The surface that this binder covered is a largely hydrophobic stretch of helices, studded with tyrosines and carrying only a few charges. It belongs to a CPBP family intramembrane glutamic endopeptidase from Leuconostoc lactis. The binder, an 80-residue minibinder, met it with two helices.

Target sequence: MMYVFSVLLGGSGNSVLWQSKIYFYAFLPTAIVVGPIYEEVIFRHYIIRGFKLEWVGVIVSSILFSILHTSNDIISYLVYFIEALILYWVYKSSKNIVNSILVHGIMNSLVILCNI

Starting binder sequence: DDDELLKFLKFRFFFLKIKRKIARFYFLNKRLYRYMLKYNDDDDDDDDDDDDDDDELIENLLDFADNIFDYEEDFVDKLQ

Here is the predicted structure of the unmutated complex.
Amino acid sequence: MMYVFSVLLGGSGNSVLWQSKIYFYAFLPTAIVVGPIYEEVIFRHYIIRGFKLEWVGVIVSSILFSILHTSNDIISYLVYFIEALILYWVYKSSKNIVNSILVHGIMNSLVILCNI
Amino acid sequence: DDDELLKFLKFRFFFLKIKRKIARFYFLNKRLYRYMLKYNDDDDDDDDDDDDDDDELIENLLDFADNIFDYEEDFVDKLQ
């Protein structure tokens, strides 16, 4: 924590660079905790419950999840679709949305680490 | 490019605001729908209280997420 603060102060020679560092530092908690909470509540708890046939809800929810996370790359679309199915399986098998939130946050943490 | 990264991160924060609104919208509509059912419904199959427990858990999760999000927004505002 103290080293991060020192780096931010030492790197303040460019307004865009400074803002980038501030937003990136704030991004990490939102990507690992906040995003997964909102997304699992929407896509696993609420959207699926809106369908009479659960399997239709799972397919629709997984498609919507994938569309919202990609920008026209077919491979990324498939990866997010598979991620949505895994998160549904965690949610369904444990009957606890907290478990799917935790798995979602871990998956996001791994993606962030692999792209740094 | 730092300019591209900044735009991406600001875009991500904007979408989190939208996701919050969507989650709260579903939560509110579900509570209103359940309120109307309890008022008008005489059905005997209400012995299962799992839906009430889910609503409390969902509200607590949304409140927790909101608190973290608000803290990070305040953090960004103070350091700009």

Every structure and effect described here came from a structure prediction model and its assessment of the interface, not from experiment. Each step altered the parent, meaning the best design so far, and only a predicted improvement was carried forward. Substituted residues always belong to the binder.

The first step was Leu61→Trp, in helix 2, where the leucine lay against the target's Val98 and Ile101. The short version: likely worse predicted binding. The tryptophan kept target Val98 and reached Ile37 but lost Ile101, while binder Phe64 and Asp54 also gave up packing contacts. The bulky ring probably fitted this aliphatic patch less well than leucine did.

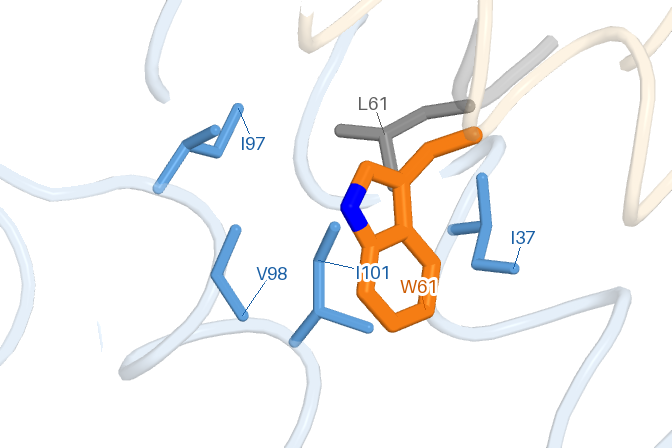
Leu61→Trp near target Ile37, Val98 and Ile101, with the old side chain gray, the new one orange and target residues blue. Only one of the repeated predictions is pictured each time, with dashes for its possible hydrogen bonds; some don't hold up in repeat predictions, and the text doesn't count them.

Leu57→Val and Leu62→Gly came together in helix 2. Leu57 had touched the target's Val98, and Leu62 its Tyr38 and Val41. With the pair in place, the target was predicted to be engaged far worse than by the parent. Val57 found no lasting partner, Gly62 only grazed target Ile37 and Tyr38, and other contacts along the helix fell away. Lost hydrophobic packing is the likely cause, and glycine also tends to destabilize helices, but the blame could not be divided between the substitutions.

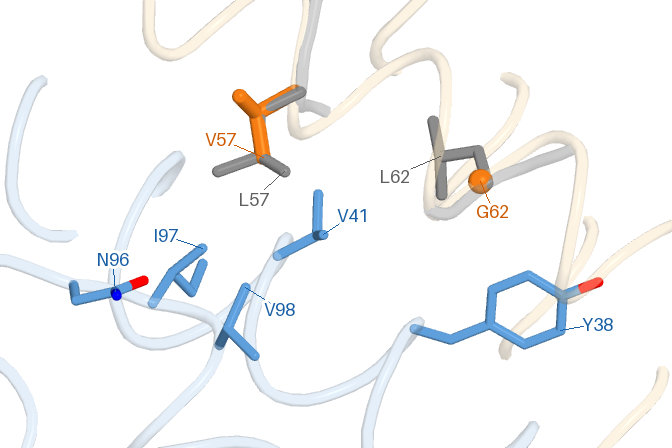
Leu57→Val and Leu62→Gly near target Tyr38, Val41 and Val98.

Gln80→Leu changed the binder's C-terminal residue, which had hydrogen-bonded to target Tyr23. Carrying it, the binder was expected to bind no differently from the parent. The leucine settled against target Gln19, Ile22 and Tyr23, so new packing may have offset the lost bond.

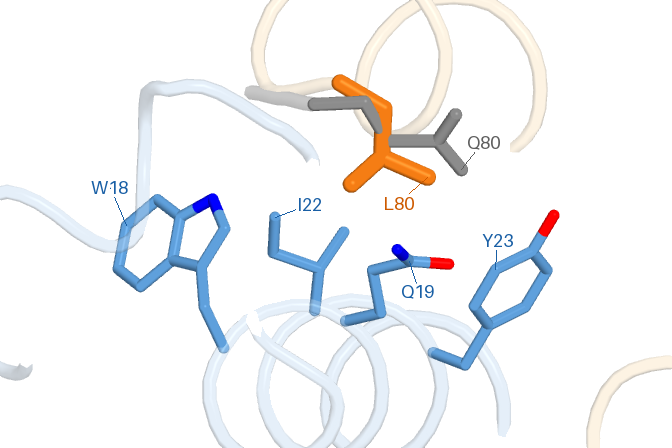
Gln80→Leu beside target Gln19, Ile22 and Tyr23.

Arg12→His, in helix 1, replaced an arginine that leaned on the target's Phe27. In short, the prediction was better binding, and this variant became the parent. The histidine kept that contact, added target Thr30 and Ala31, and hydrogen-bonded to Thr30. A compact ring with polar nitrogens plausibly suits this spot better than a long, charged chain, since it can sit close to the helix while pairing with the threonine's hydroxyl. Elsewhere, binder Leu5 and Leu79 gained packing and Glu72 lost some.

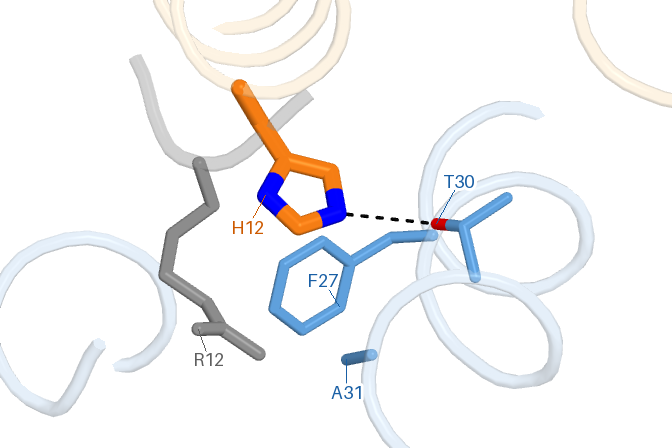
Arg12→His with target Phe27, Thr30 and Ala31.

The next step combined Leu5→Ala and Lys19→Glu in helix 1. Leu5 had touched target Val7 and Ser20, while Lys19 lay along target Tyr38 and formed a salt bridge with Glu39. With both in place, the modelled target was engaged about as well as by the parent. Ala5 met target Val16 and Leu17, and binder Glu4 and Phe8 also reached Val16. Glu19 kept its neighbours but put a negative charge beside target Glu39. Either the salt bridge mattered little or the new contacts masked its loss.

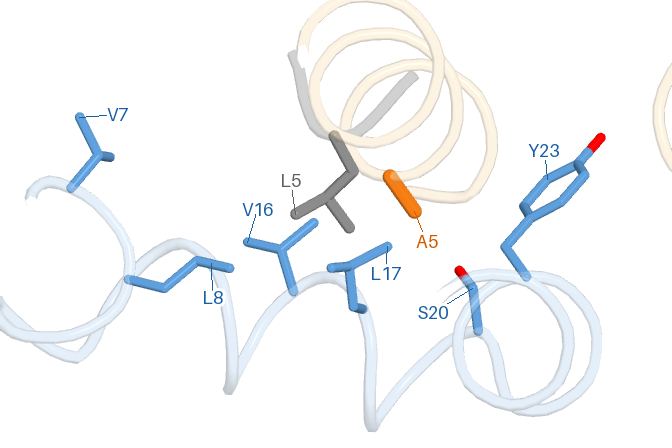
Leu5→Ala among target Val7, Val16, Leu17 and Ser20.

Leu16→Tyr altered the middle of helix 1, where the leucine nestled among the target's Thr30, Val34 and Tyr38. Carrying tyrosine, the design was predicted to be a weaker binder than the parent. The new residue touched target Thr30, Val34 and Gly35 and hydrogen-bonded to the backbone of Thr30. However, it lost target Tyr38, and binder His12 parted from target Ala31. The added hydrogen bond apparently did not repay the disturbed packing.

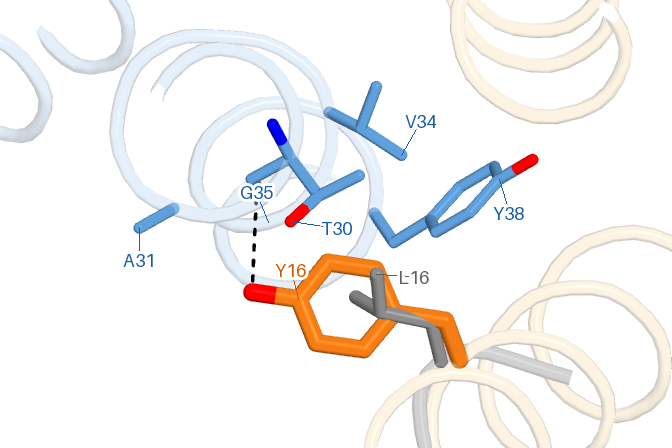
Leu16→Tyr with target Thr30, Val34, Gly35 and Tyr38.

Further along helix 1 came Arg20→Thr and Ala23→Phe. The arginine had rested on target Tyr38 and the alanine on target Ile42. The short version for this pair: far worse predicted binding. The variant could not be placed reliably on the target, so there were no new contacts to interpret. Phenylalanine may have been too large for the alanine's space, or threonine a poor replacement in this helix, but neither was tested alone.

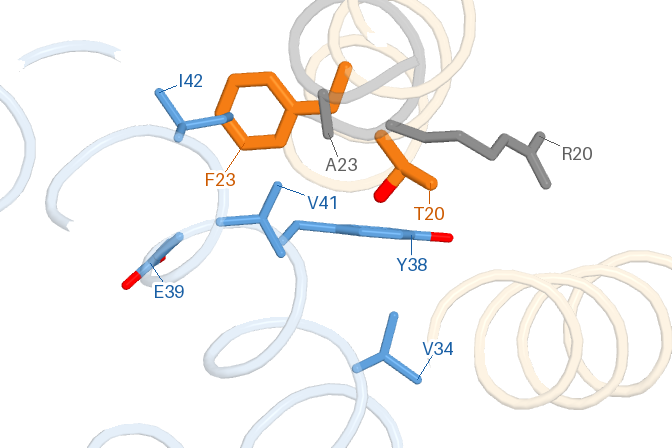
Arg20→Thr and Ala23→Phe, superimposed on the parent's pose, near target Tyr38 and Ile42.

Leu79→Gly removed a side chain at the end of helix 2 that had covered target Ile22 and Tyr23. With glycine in place, predicted engagement was about equal to the parent's. Gly79 merely brushed target Ile22, while helix 1 gained contacts with target Gln19 and Phe24 and traded packing for a hydrogen bond at Ser20. This end of the interface seemed able to rearrange at little cost.

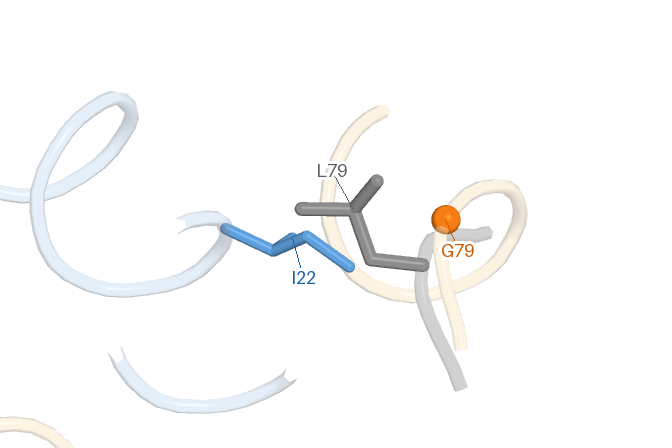
Leu79→Gly beside target Ile22, with the parent superimposed on the variant's pose.

Phe64→Met exchanged a ring in helix 2 that lay on the target's Val33 and Ile37. Carrying methionine, the binder was computed to be much like the parent. Met64 made only faint contact with target Ile37, which suggests that the ring's packing had contributed little.

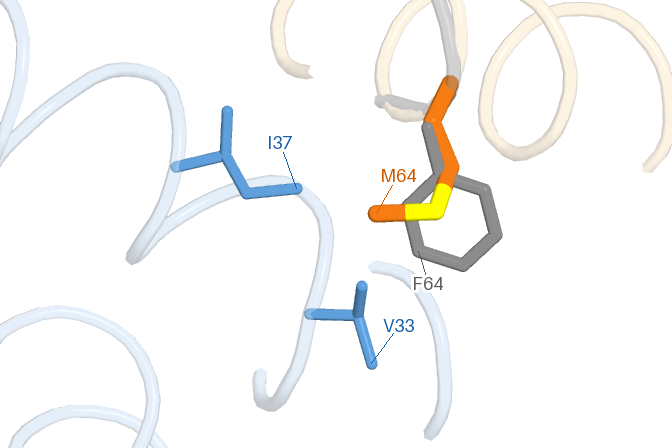
Phe64→Met near target Val33 and Ile37.

Leu6→Ile and Tyr26→Leu sat toward opposite ends of helix 1. Leu6 had touched target Tyr23, and Tyr26 had spanned target Tyr46 and Ile47. In brief, no real change in binding was predicted. Ile6 held the same partner, and Leu26 kept target Tyr46 while exchanging Ile47 for Ile42. Both sites retained hydrophobic cover, which probably explains the tie.

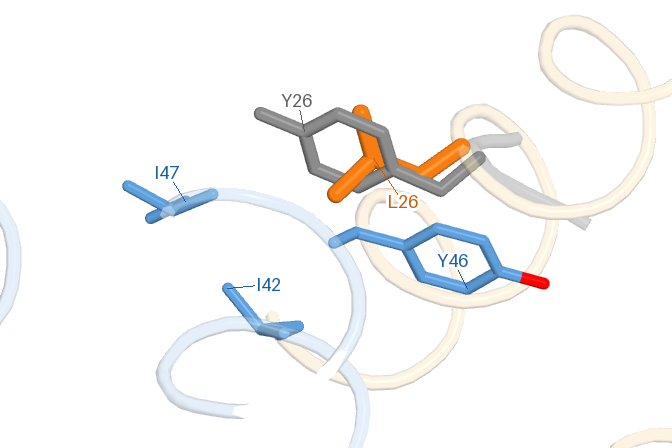
Tyr26→Leu with target Ile42, Tyr46 and Ile47.

Glu4→Ile and Leu5→Ser changed neighbours near the binder's N-terminus. Glu4 had scarcely reached target Val7, whereas Leu5 contacted both Val7 and Ser20. With these in place, the target was expected to be engaged about as well as before. Ile4 found target Leu8, and Ser5 lay against target Ser20 and Tyr23. Moving the hydrophobic side chain along by one position seemingly swapped one loose arrangement for another.

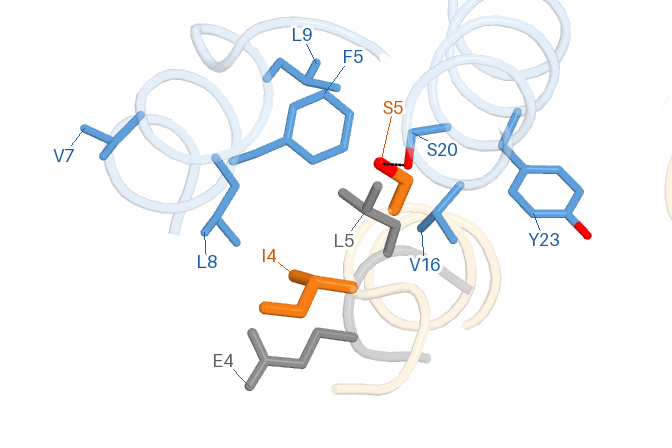
Glu4→Ile and Leu5→Ser among target Val7, Leu8, Ser20 and Tyr23.

Glu72→Thr shortened a helix 2 residue that had lain across the target's Pro29 and Thr30. Carrying it, the binder was predicted to be neither stronger nor weaker than the parent. The threonine touched target Ala26 and Thr30. The glutamate had formed no salt bridge with the target, so its charge was probably dispensable.

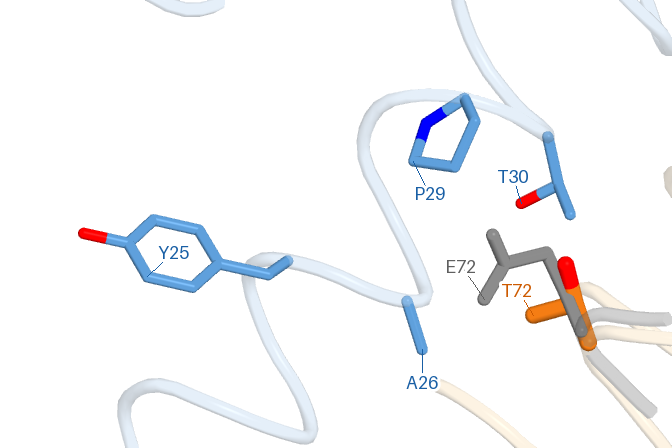
Glu72→Thr near target Ala26, Pro29 and Thr30.

Asp54→Asn neutralized a helix 2 residue that, in this parent, only skimmed target His45 and Arg49. The short version: likely no change in modelled binding. The asparagine rested against target His45, and any attraction lost with Arg49 was presumably too weak to matter.

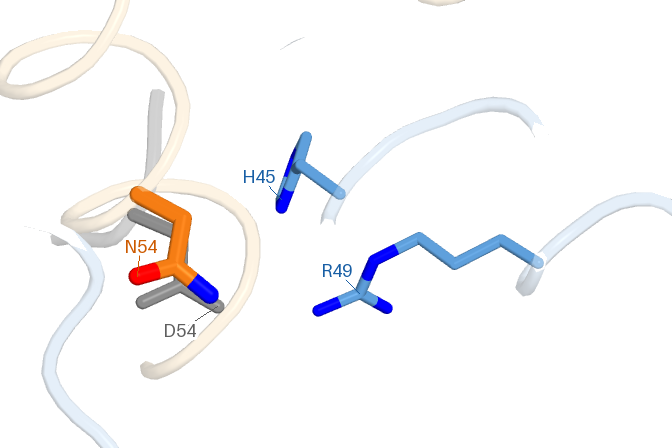
Asp54→Asn beside target His45 and Arg49.

Leu16→His returned to the binder leucine that touched target Thr30, Val34 and Tyr38. With histidine in place, the target was predicted to be engaged worse than by the parent. Of those partners, His16 kept only Thr30. Both histidine and tyrosine had now lost target Tyr38 from this position, suggesting that a branched, nonpolar side chain fills the site better than a flat, polar ring.

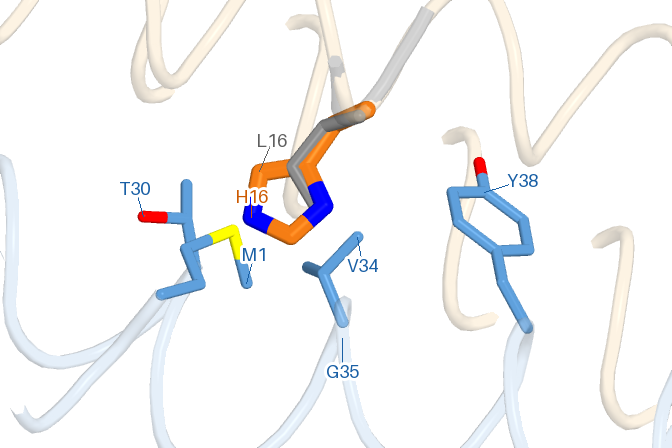
Leu16→His with target Thr30, Val34 and Tyr38.

Tyr26→Leu was then made alone, again replacing the ring that lay over target Tyr46 and Ile47. Carrying it, the binder was expected to perform about like the parent. As before, Leu26 contacted target Ile42 and Tyr46, so an aromatic ring appeared unnecessary here.

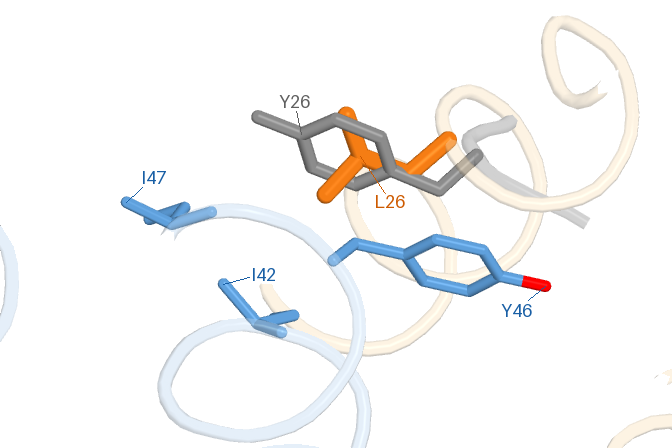
Tyr26→Leu alone, near target Ile42, Tyr46 and Ile47.

Phe8→Tyr added a hydroxyl to a helix 1 ring that touched the target's Tyr3, Val4 and Phe27. Put briefly, predicted binding stayed about the same. The tyrosine retained only target Phe27, hinting that the contacts with the target's N-terminus counted for little.

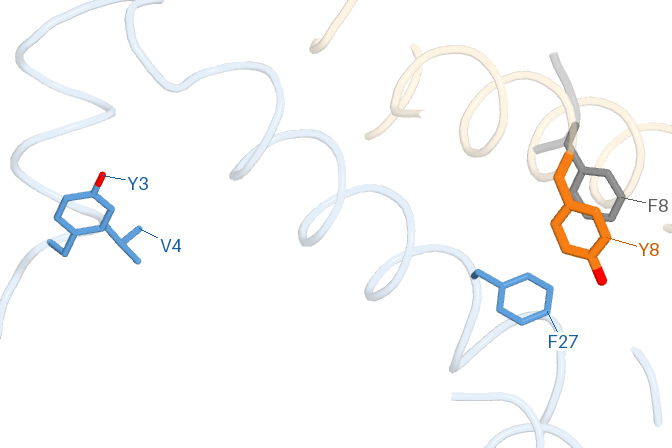
Phe8→Tyr among target Tyr3, Val4 and Phe27.

Leu5→Ala and Glu72→Ser trimmed a side chain in each helix. Leu5 had met target Val7 and Ser20, and Glu72 target Pro29 and Thr30. With both in place, computed engagement roughly matched the parent's. Ala5 lay against target Val16, Leu17 and Tyr23, while Ser72 hardly reached target Ala26 and Thr30. Binder Phe8 and Phe75 picked up contacts. Together with the earlier steps, this suggested that neither position demanded a particular side chain.

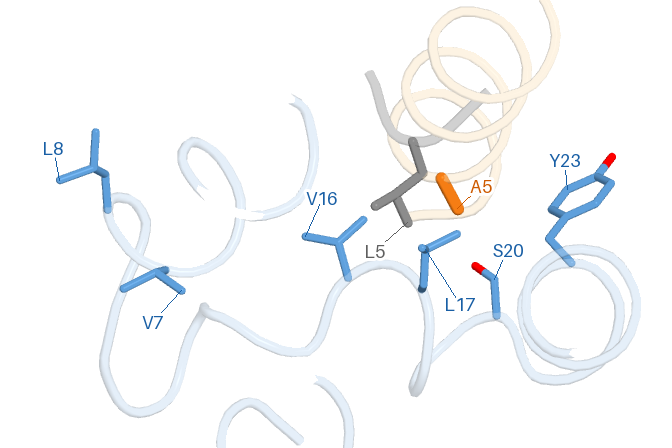
Leu5→Ala near target Val16, Leu17, Ser20 and Tyr23.

Asp2→Ala and Phe27→Leu changed both ends of helix 1. The binder's Asp2 had touched target Gln19, and its Phe27 had leaned on target Tyr46. Carrying the pair, the design was predicted to be a stronger binder than the parent, and it became the new parent. Ala2 only grazed target Val16, Gln19, Ser20 and Tyr23, and Leu27 barely met target Tyr46, so the local contacts did not explain the gain. In helix 2, Glu72 regained target Ala26 and Val76 regained target Tyr23. The binder may have settled a little differently, though neither substitution could be credited alone.

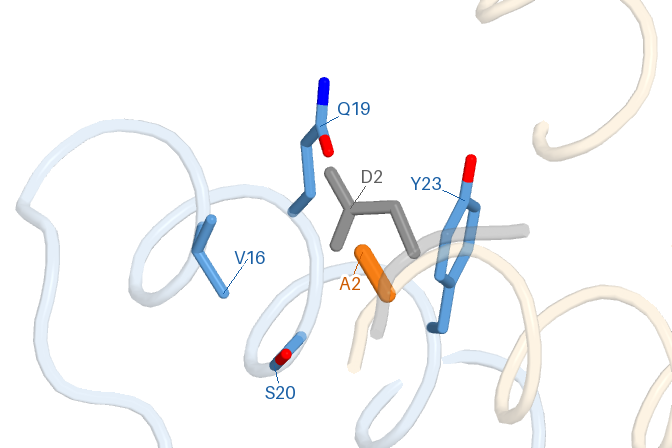
Asp2→Ala with target Val16, Gln19, Ser20 and Tyr23.

Tyr26→Phe removed the hydroxyl from the binder ring covering target Tyr46 and Ile47. The short version: likely no change in predicted binding, so the parent stayed. Phenylalanine kept both contacts, implying that the hydroxyl had added little.

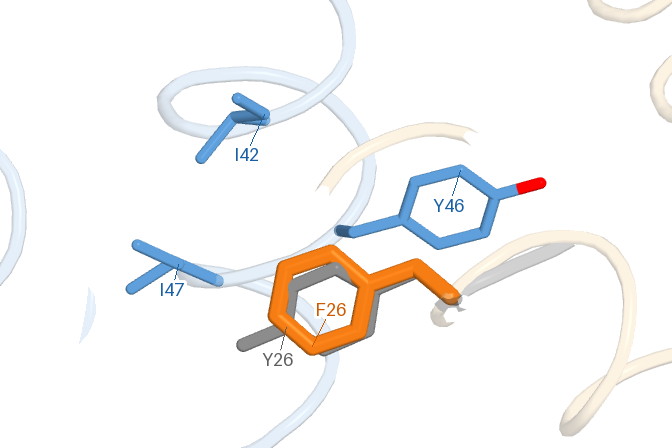
Tyr26→Phe beside target Ile42, Tyr46 and Ile47.

The best design overall carried Asp2→Ala, Arg12→His and Phe27→Leu. It was predicted to bind far better than the starting design, and its interface was modelled with confidence.

Final binder sequence: DADELLKFLKFHFFFLKIKRKIARFYLLNKRLYRYMLKYNDDDDDDDDDDDDDDDELIENLLDFADNIFDYEEDFVDKLQ

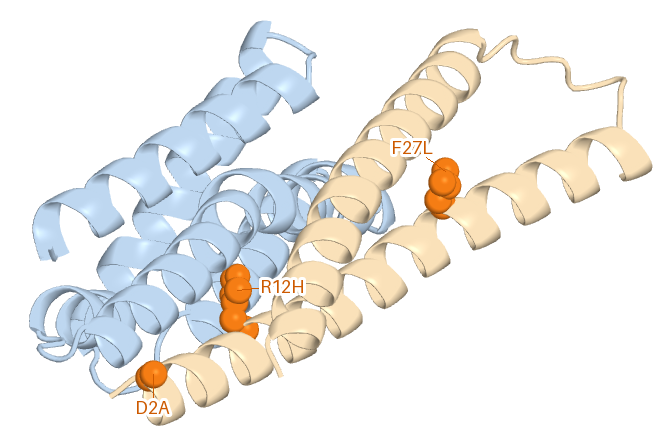
The whole final complex, with the target pale blue, the binder pale orange and the side chains that differ from the start as orange spheres.

For this target, the predictions favor closely fitted hydrophobic packing from both binder helices, with a well-placed polar contact. In helix 1, they favor histidine at position 12, where it can hydrogen-bond to target Thr30 and touch Phe27 and Ala31, and leucine at position 16, against target Thr30, Val34 and Tyr38. In helix 2, they favor leucine at position 61, facing target Val98 and Ile101. Judged only as pairs, binder Leu57 with Leu62, Arg20 with Ala23, and Ala2 with Leu27 are also worth keeping.

The changes to avoid in the binder are polar rings at 16, tryptophan at 61, shrinking 57 and 62 together, and combining threonine at 20 with phenylalanine at 23. Binder position 26 accepted each hydrophobic side chain tried, and positions 4, 5, 6, 8, 19, 54, 64, 72, 79 and 80 tolerated their substitutions, some only tested in pairs. Charge pairing with target Glu39 and Arg49 appeared to matter less in these predictions than a snug fit along the target from Thr30 to Ile42 and around Val98.